User: How does a helical minibinder grip a site made of loops, where exposed backbone and small polar side chains lie between aromatic rings? The protein in question is an Mth938-like domain-containing protein from Thermodesulfobacteriota.

Target sequence: MAHIDDYSFGSMTIDGHAFHEDVTIVRGKAAGGWWRKSGHLAGIQDLKDVVAARPKVLVLGTGSSGLLQIDPALPGLLREQGIELIAQPTPQAVATFNRLAQQSLDVAGAFHLTC

Starting binder, 78 residues: SYSFKSAEEFIERVRKELPDFIVSDEFINLTNEAAKTLIDRAFELLMAYADKNIDDVEDRKKFHKMFMAFRKFLLANQ

Folding the sequences together gives this model.
Amino acid sequence: MAHIDDYSFGSMTIDGHAFHEDVTIVRGKAAGGWWRKSGHLAGIQDLKDVVAARPKVLVLGTGSSGLLQIDPALPGLLREQGIELIAQPTPQAVATFNRLAQQSLDVAGAFHLTC
Amino acid sequence: SYSFKSAEEFIERVRKELPDFIVSDEFINLTNEAAKTLIDRAFELLMAYADKNIDDVEDRKKFHKMFMAFRKFLLANQ
């Protein structure tokens, strides 16, 4: 079970490991290098590893000020795969992810670390 | 890795290493305002502008590295 220890603009610590690029947490494993096709929009094509893992919930952090846009089709496409999307600015998304993971819910995370 | 001594140096490095990224007067003005007196809003606008206007993934990675070094310079000189 992954735990997010700290978040600040451009930086996140997960299970004691620091990340300085956008990051995913899938099946309790954190990985950097979450680079989307578009710099300002997250779509289903950017979430292949998440969809393949079939979590119950995806927590998507939209940046320190929530500026990452969500493809309008994304919530529906994820719901077709049995995945509920919770999209929030990254500071709030960290709290949500840690709460759900502590409750042993099958949760994945995808976090934009800058604005 | 990158480090910078001025906003002009940052803008010139962006132009040189990201030739397809159009460095507009708006980008220059945001960068200059960031270099003079900065608030979190100026950082957000500069990064958001670049994210919308740099289409290539590898170029966005390069910009991210340059930007974080520039931001570090600006915060160290407050």

Reply: It has to cover the rings while giving nearby polar groups partners to replace the water they lose. Here the binder's third helix lies against target G39, H40, S65, T114 and C115, while its fourth meets F9, H20 and the stretch from W35 to G39. Every structure and outcome here comes from computational prediction, with nothing measured in a lab.

User: The starting binder is our working design. Does D51L/R71Q strengthen or weaken the complex?

Reply: It weakens the predicted complex. Binder D51, on helix 3, rests against target G39, and R71, on helix 4, lies against target F9. The variant has no reliable placement, so its contacts are unknown. Leucine removes a charge and glutamine shortens the reach toward the ring, but either could be responsible.

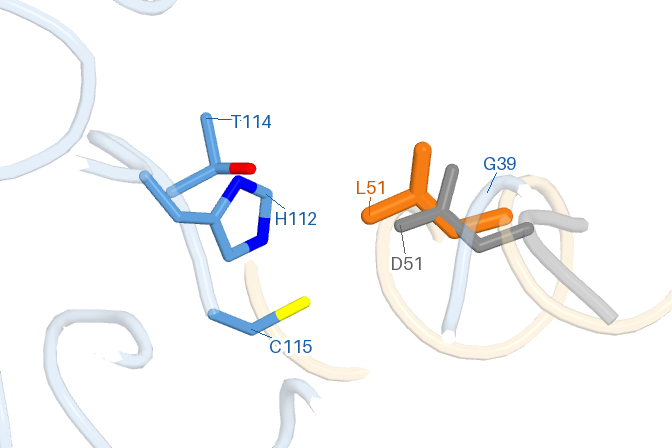
D51L near target G39, H112, T114 and C115, with the old side chain gray, the new one orange and target residues blue. Dashes in these pictures mark polar contacts in a single prediction; some don't hold up in repeat predictions, and the text doesn't count them.

User: Should E44A/R60V go into affinity maturation?

Reply: No, it is predicted to undermine binding. Binder E44 on helix 3 hydrogen-bonds to target S65 and touches C115. Binder R60 on helix 4 bonds to the backbone of target R36 and K37 while lying along S38 and G39. Neither alanine nor valine can make those side-chain bonds, which may be why no convincing pose emerges.

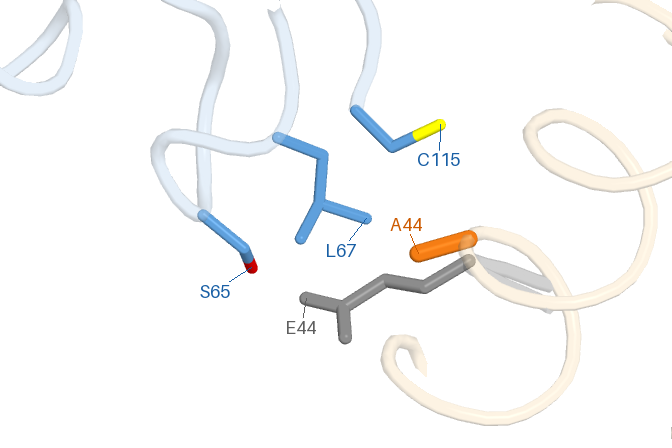
E44A laid onto the earlier design's pose, with target S65, L67 and C115.

User: Can R60E/K61R out-bind the working design?

Reply: No, it falls short in the prediction, and its placement is uncertain. Glutamate cannot donate hydrogen bonds to backbone carbonyls as arginine can. Next door, binder K61 leans on target W35, and arginine keeps its charge but changes its shape. The charge reversal is the likelier culprit, though this step cannot separate them.

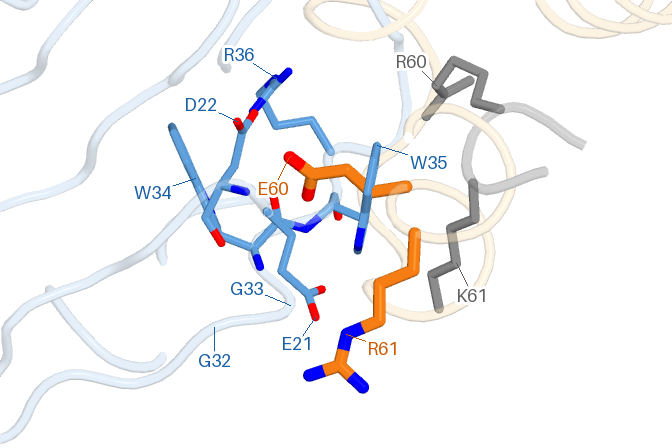
R60E/K61R laid onto the earlier design's pose, with target E21, D22 and G32 through R36.

User: I'm deciding whether to order M47K. Does it bind better or worse?

Reply: Much better, as modelled. Binder M47, on helix 3, sits against target T114 and C115. Lysine keeps both contacts and adds a hydrogen bond to T114, so it seems to combine a slim hydrocarbon stem with a useful polar tip. Binder E44 also gains contact with target F9, A48 with C115, and M68 with G10. M47K joins the working design.

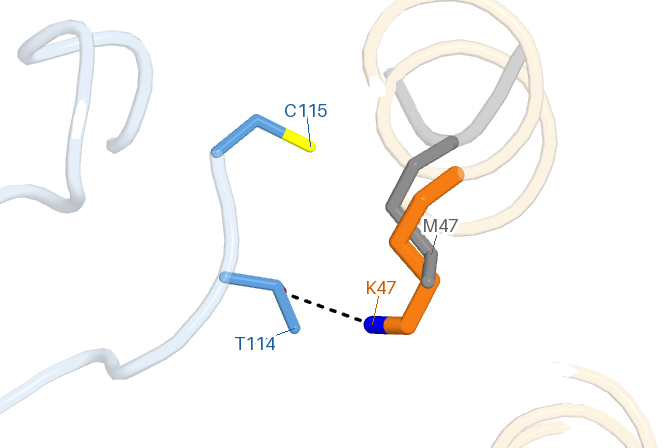
M47K beside target T114 and C115.

User: Does F63Y leave affinity intact?

Reply: No, predicted affinity drops sharply. Position 63 on binder helix 4 makes no lasting contact with the target as either residue, so the contacts do not explain this. The added hydroxyl might disturb the binder's own packing.

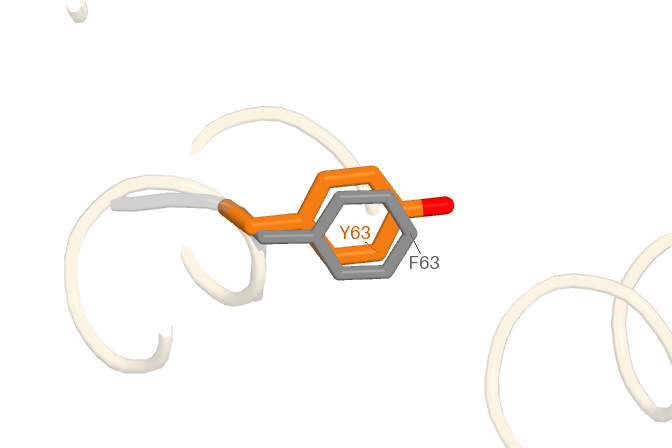
F63Y, with no target residue close enough to draw.

User: Does K47H strengthen or weaken the complex?

Reply: It greatly weakens the modelled complex, leaving no dependable pose. Binder K47 lies along target T114 and C115 and hydrogen-bonds to T114. Histidine is shorter, stiffer and usually neutral, so it probably cannot reproduce that arrangement.

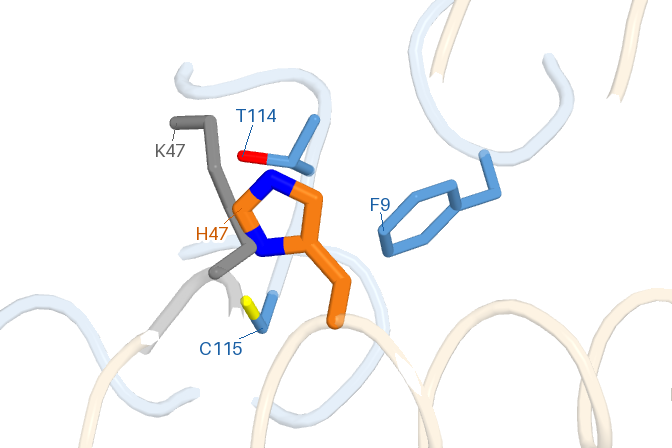
K47H laid onto the earlier design's pose, with target F9, T114 and C115.

User: Should K61F go into affinity maturation?

Reply: No, it is expected to hurt binding badly. Binder K61 rests on target W35, and the prediction cannot place the phenylalanine variant with confidence. Pairing two aromatic rings can work, but this spot may need lysine's flexibility or its positive charge.

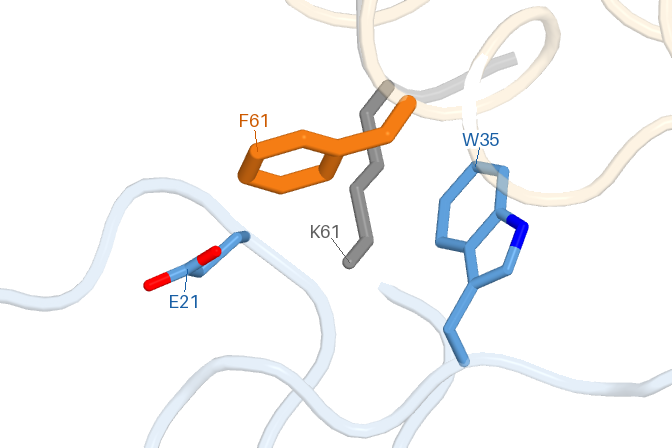
K61F beside target E21 and W35.

User: Can A48D/D51N out-bind the working design?

Reply: No, it falls far short in the prediction, with no settled pose. On binder helix 3, A48 touches target C115 and D51 touches G39. Aspartate puts bulk and charge where a methyl group sat, while asparagine neutralizes position 51. Either could disrupt the fit.

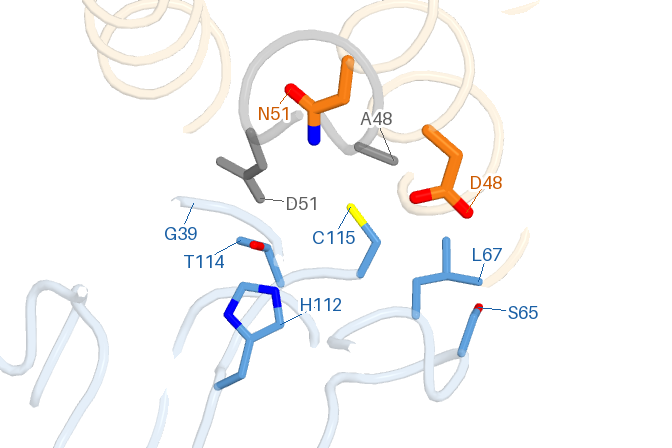
A48D/D51N laid onto the earlier design's pose, with target G39, S65, L67, H112, T114 and C115.

User: If I order F67L, should I expect better or worse binding?

Reply: Expect much worse. Binder F67, on helix 4, meets target F9, and with leucine the docking becomes uncertain. Since leucine is also hydrophobic, the ring's size or flat face probably matters.

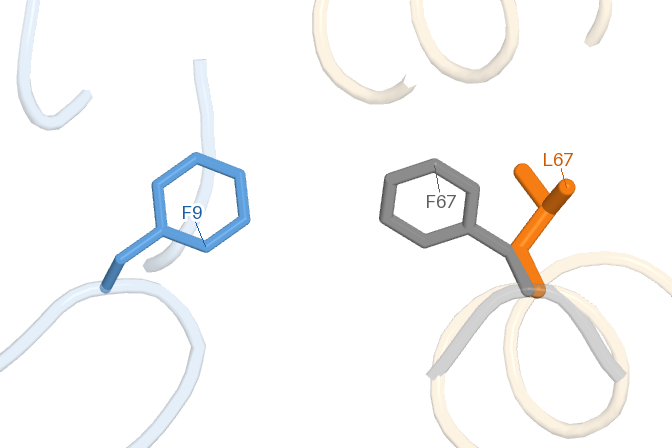
F67L beside target F9.

User: Does K47M/R71N leave affinity intact?

Reply: No, computed affinity falls steeply, and the pose is unreliable. Restoring methionine gives up binder K47's hydrogen bond to target T114, undoing an earlier gain. Asparagine is also much shorter than the arginine lying on target F9, though its share of the loss is unknown.

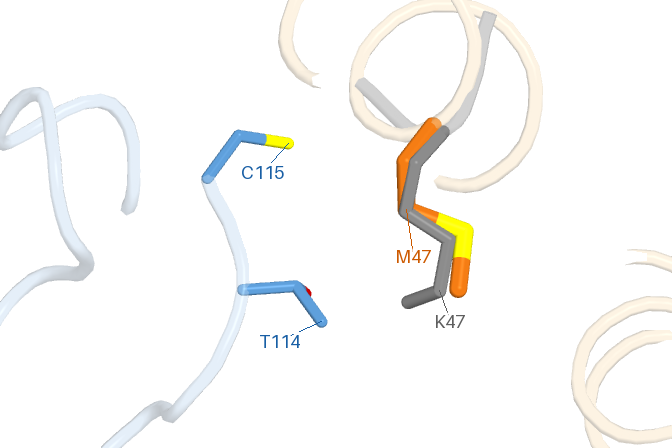
K47M beside target T114 and C115.

User: Does R71L strengthen or weaken the complex?

Reply: It weakens it considerably in the prediction, and no clear binding arrangement remains. This isolates binder position 71. Arginine can lay its long stem and flat, charged end against a ring such as target F9. Leucine, like the glutamine and asparagine tried in pairs, lacks that reach and charge, which may be what counts.

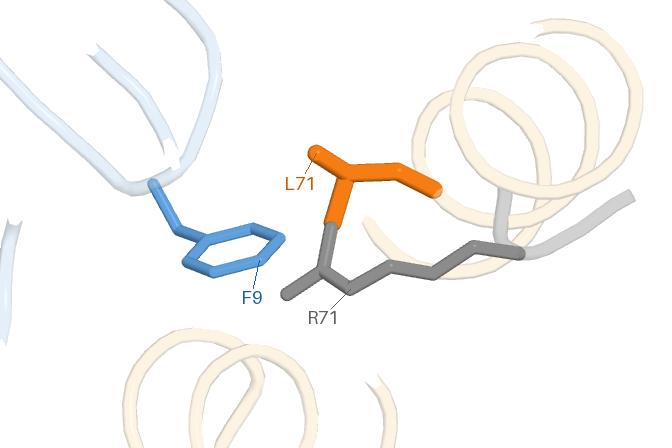
R71L laid onto the earlier design's pose, with target F9.

User: Should K47L/R60E go into affinity maturation?

Reply: No, predicted binding suffers heavily, without a trustworthy pose. Leucine cannot make binder K47's bond to target T114, and glutamate is poorly suited to replace R60's bonds to the R36 and K37 backbone. Losing both donors is a plausible cause, but their effects are entangled.

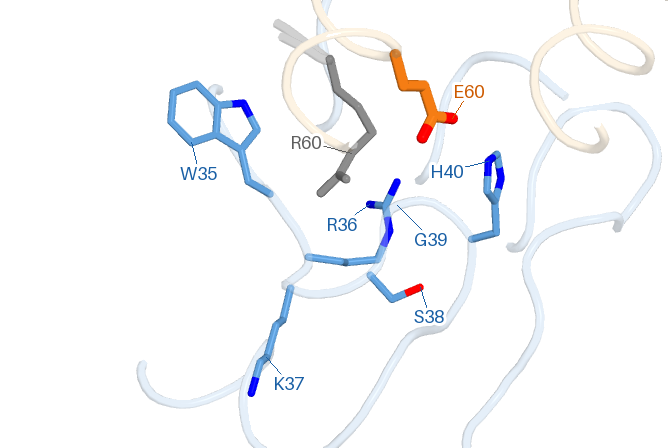
R60E beside target W35, R36, K37, S38, G39 and H40.

User: Can E44G out-bind the working design?

Reply: No, it is predicted to fall well short. Binder E44 touches target F9 and C115 and hydrogen-bonds to S65. Glycine loses the bond and only grazes the other two. Its flexibility may also loosen helix 3.

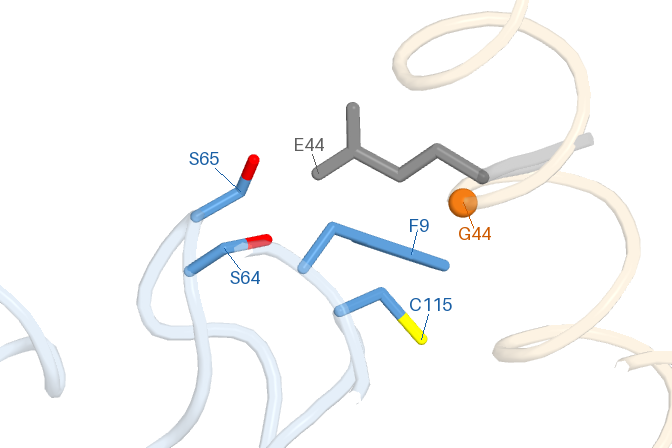
E44G beside target F9, S64, S65 and C115.

User: I'm considering ordering E44P. Better or worse?

Reply: Far worse, as computed, and the variant's position on the target is unresolved. Like glycine and alanine, proline has no side-chain group to bond with target S65. It also lacks the backbone NH a helix uses, so it may distort the binder here.

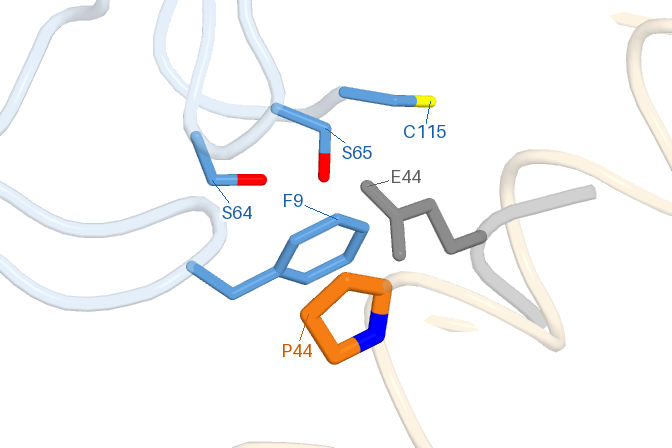
E44P laid onto the earlier design's pose, with target F9, S64, S65 and C115.

User: Does S24T/N53H leave affinity intact?

Reply: No, predicted affinity actually rises a great deal. Binder position 24 is in a loop and 53 is on helix 3, and neither holds a steady target contact before or after. Elsewhere, binder F43 gains contact with target F9. A subtle change in the binder's shape is possible, but the contacts give no direct explanation, and neither replacement can be credited alone. Both join the working design.

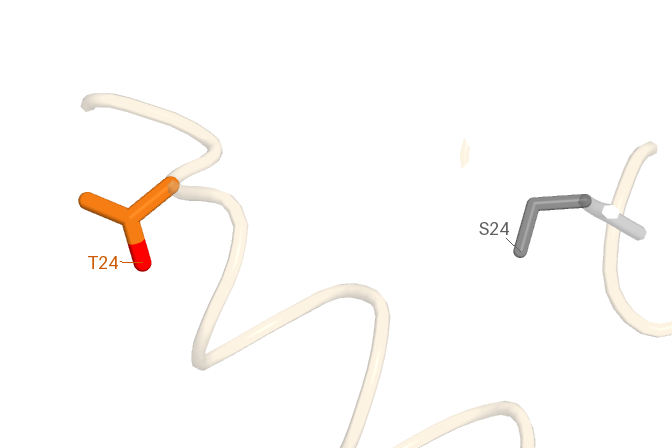
S24T with the old binder laid onto the new pose, and no target residue close enough to draw.

User: Does E44Q/K47R strengthen or weaken the complex?

Reply: It weakens the predicted complex substantially. Binder E44 now bonds to both target S64 and S65, and glutamine keeps those bonds along with the F9 and C115 contacts. Arginine at 47 touches target T114 and C115 but loses lysine's hydrogen bond, and binder A48 loses C115. That casts suspicion on the bulkier arginine, although removing glutamate's charge could also matter.

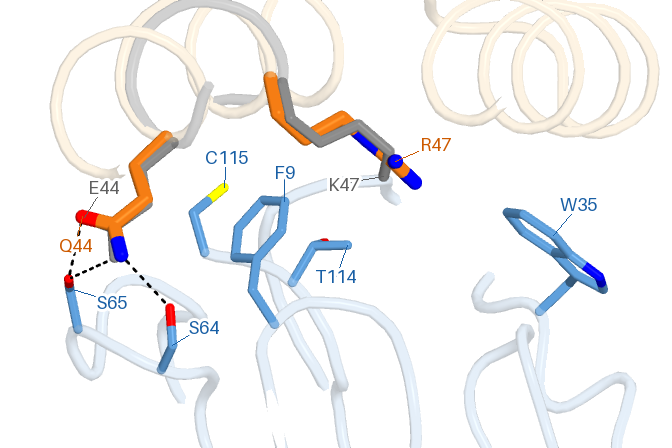
E44Q/K47R with target F9, W35, S64, S65, T114 and C115.

User: Should K52Y/H64L go into affinity maturation?

Reply: No, it is predicted to reduce binding. On binder helix 3, K52 only brushes target H40, and tyrosine makes fuller contact. On helix 4, leucine keeps H64's contact with target W35 and adds E21, but forfeits the hydrogen bond to the H20 backbone. Binder V57 gains W35, while F43 loses F9 and A48 loses C115. The new packing apparently fails to repay these losses, though neither replacement is tested alone.

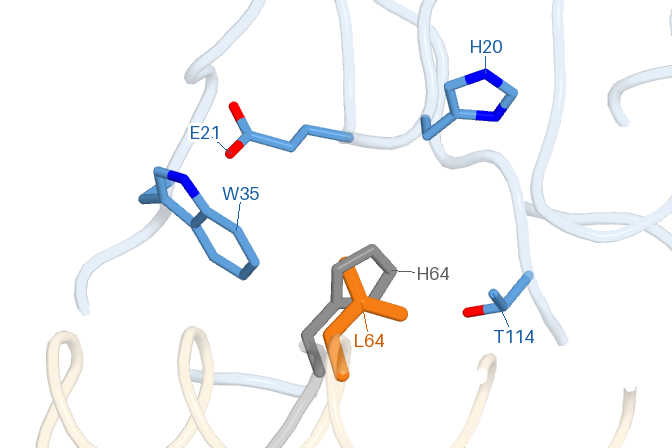
H64L beside target H20, E21, W35 and T114.

User: Which design comes out best, and what does this target want?

Reply: The best carries S24T/M47K/N53H. It is predicted to bind far better than the starting binder, with a confidently modelled interface.

Final sequence: SYSFKSAEEFIERVRKELPDFIVTDEFINLTNEAAKTLIDRAFELLKAYADKHIDDVEDRKKFHKMFMAFRKFLLANQ

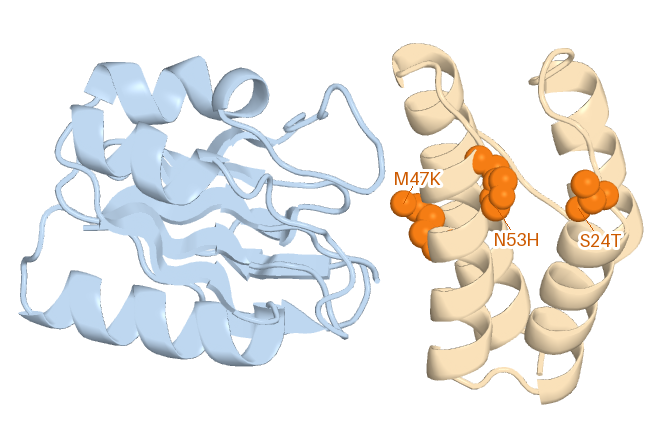
The whole final complex, with the target pale blue, the binder pale orange and side chains that differ from the start as orange spheres.

The predictions favor well-placed polar groups against these loops. The clearest case is lysine at binder 47, bonding to target T114 and touching C115, where methionine and histidine do much worse. They also favor glutamate at 44 for target S64 and S65. Arginine at 60 and histidine at 64 satisfy target backbone, and small A48 and D51 sit against C115 and G39, though these four are only ever changed in pairs.

Around the target's rings, the predictions favor aromatic or long, positively charged side chains: binder F67 and R71 against F9, supported by F43, and K61 against W35. Binder M68 covers the neighboring target G10. Away from the interface, they favor keeping F63 and the T24/H53 pair.

They argue against glycine or proline at 44, phenylalanine at 61, leucine at 67 or 71, and more tentatively against trading hydrogen-bonding side chains for hydrophobic ones.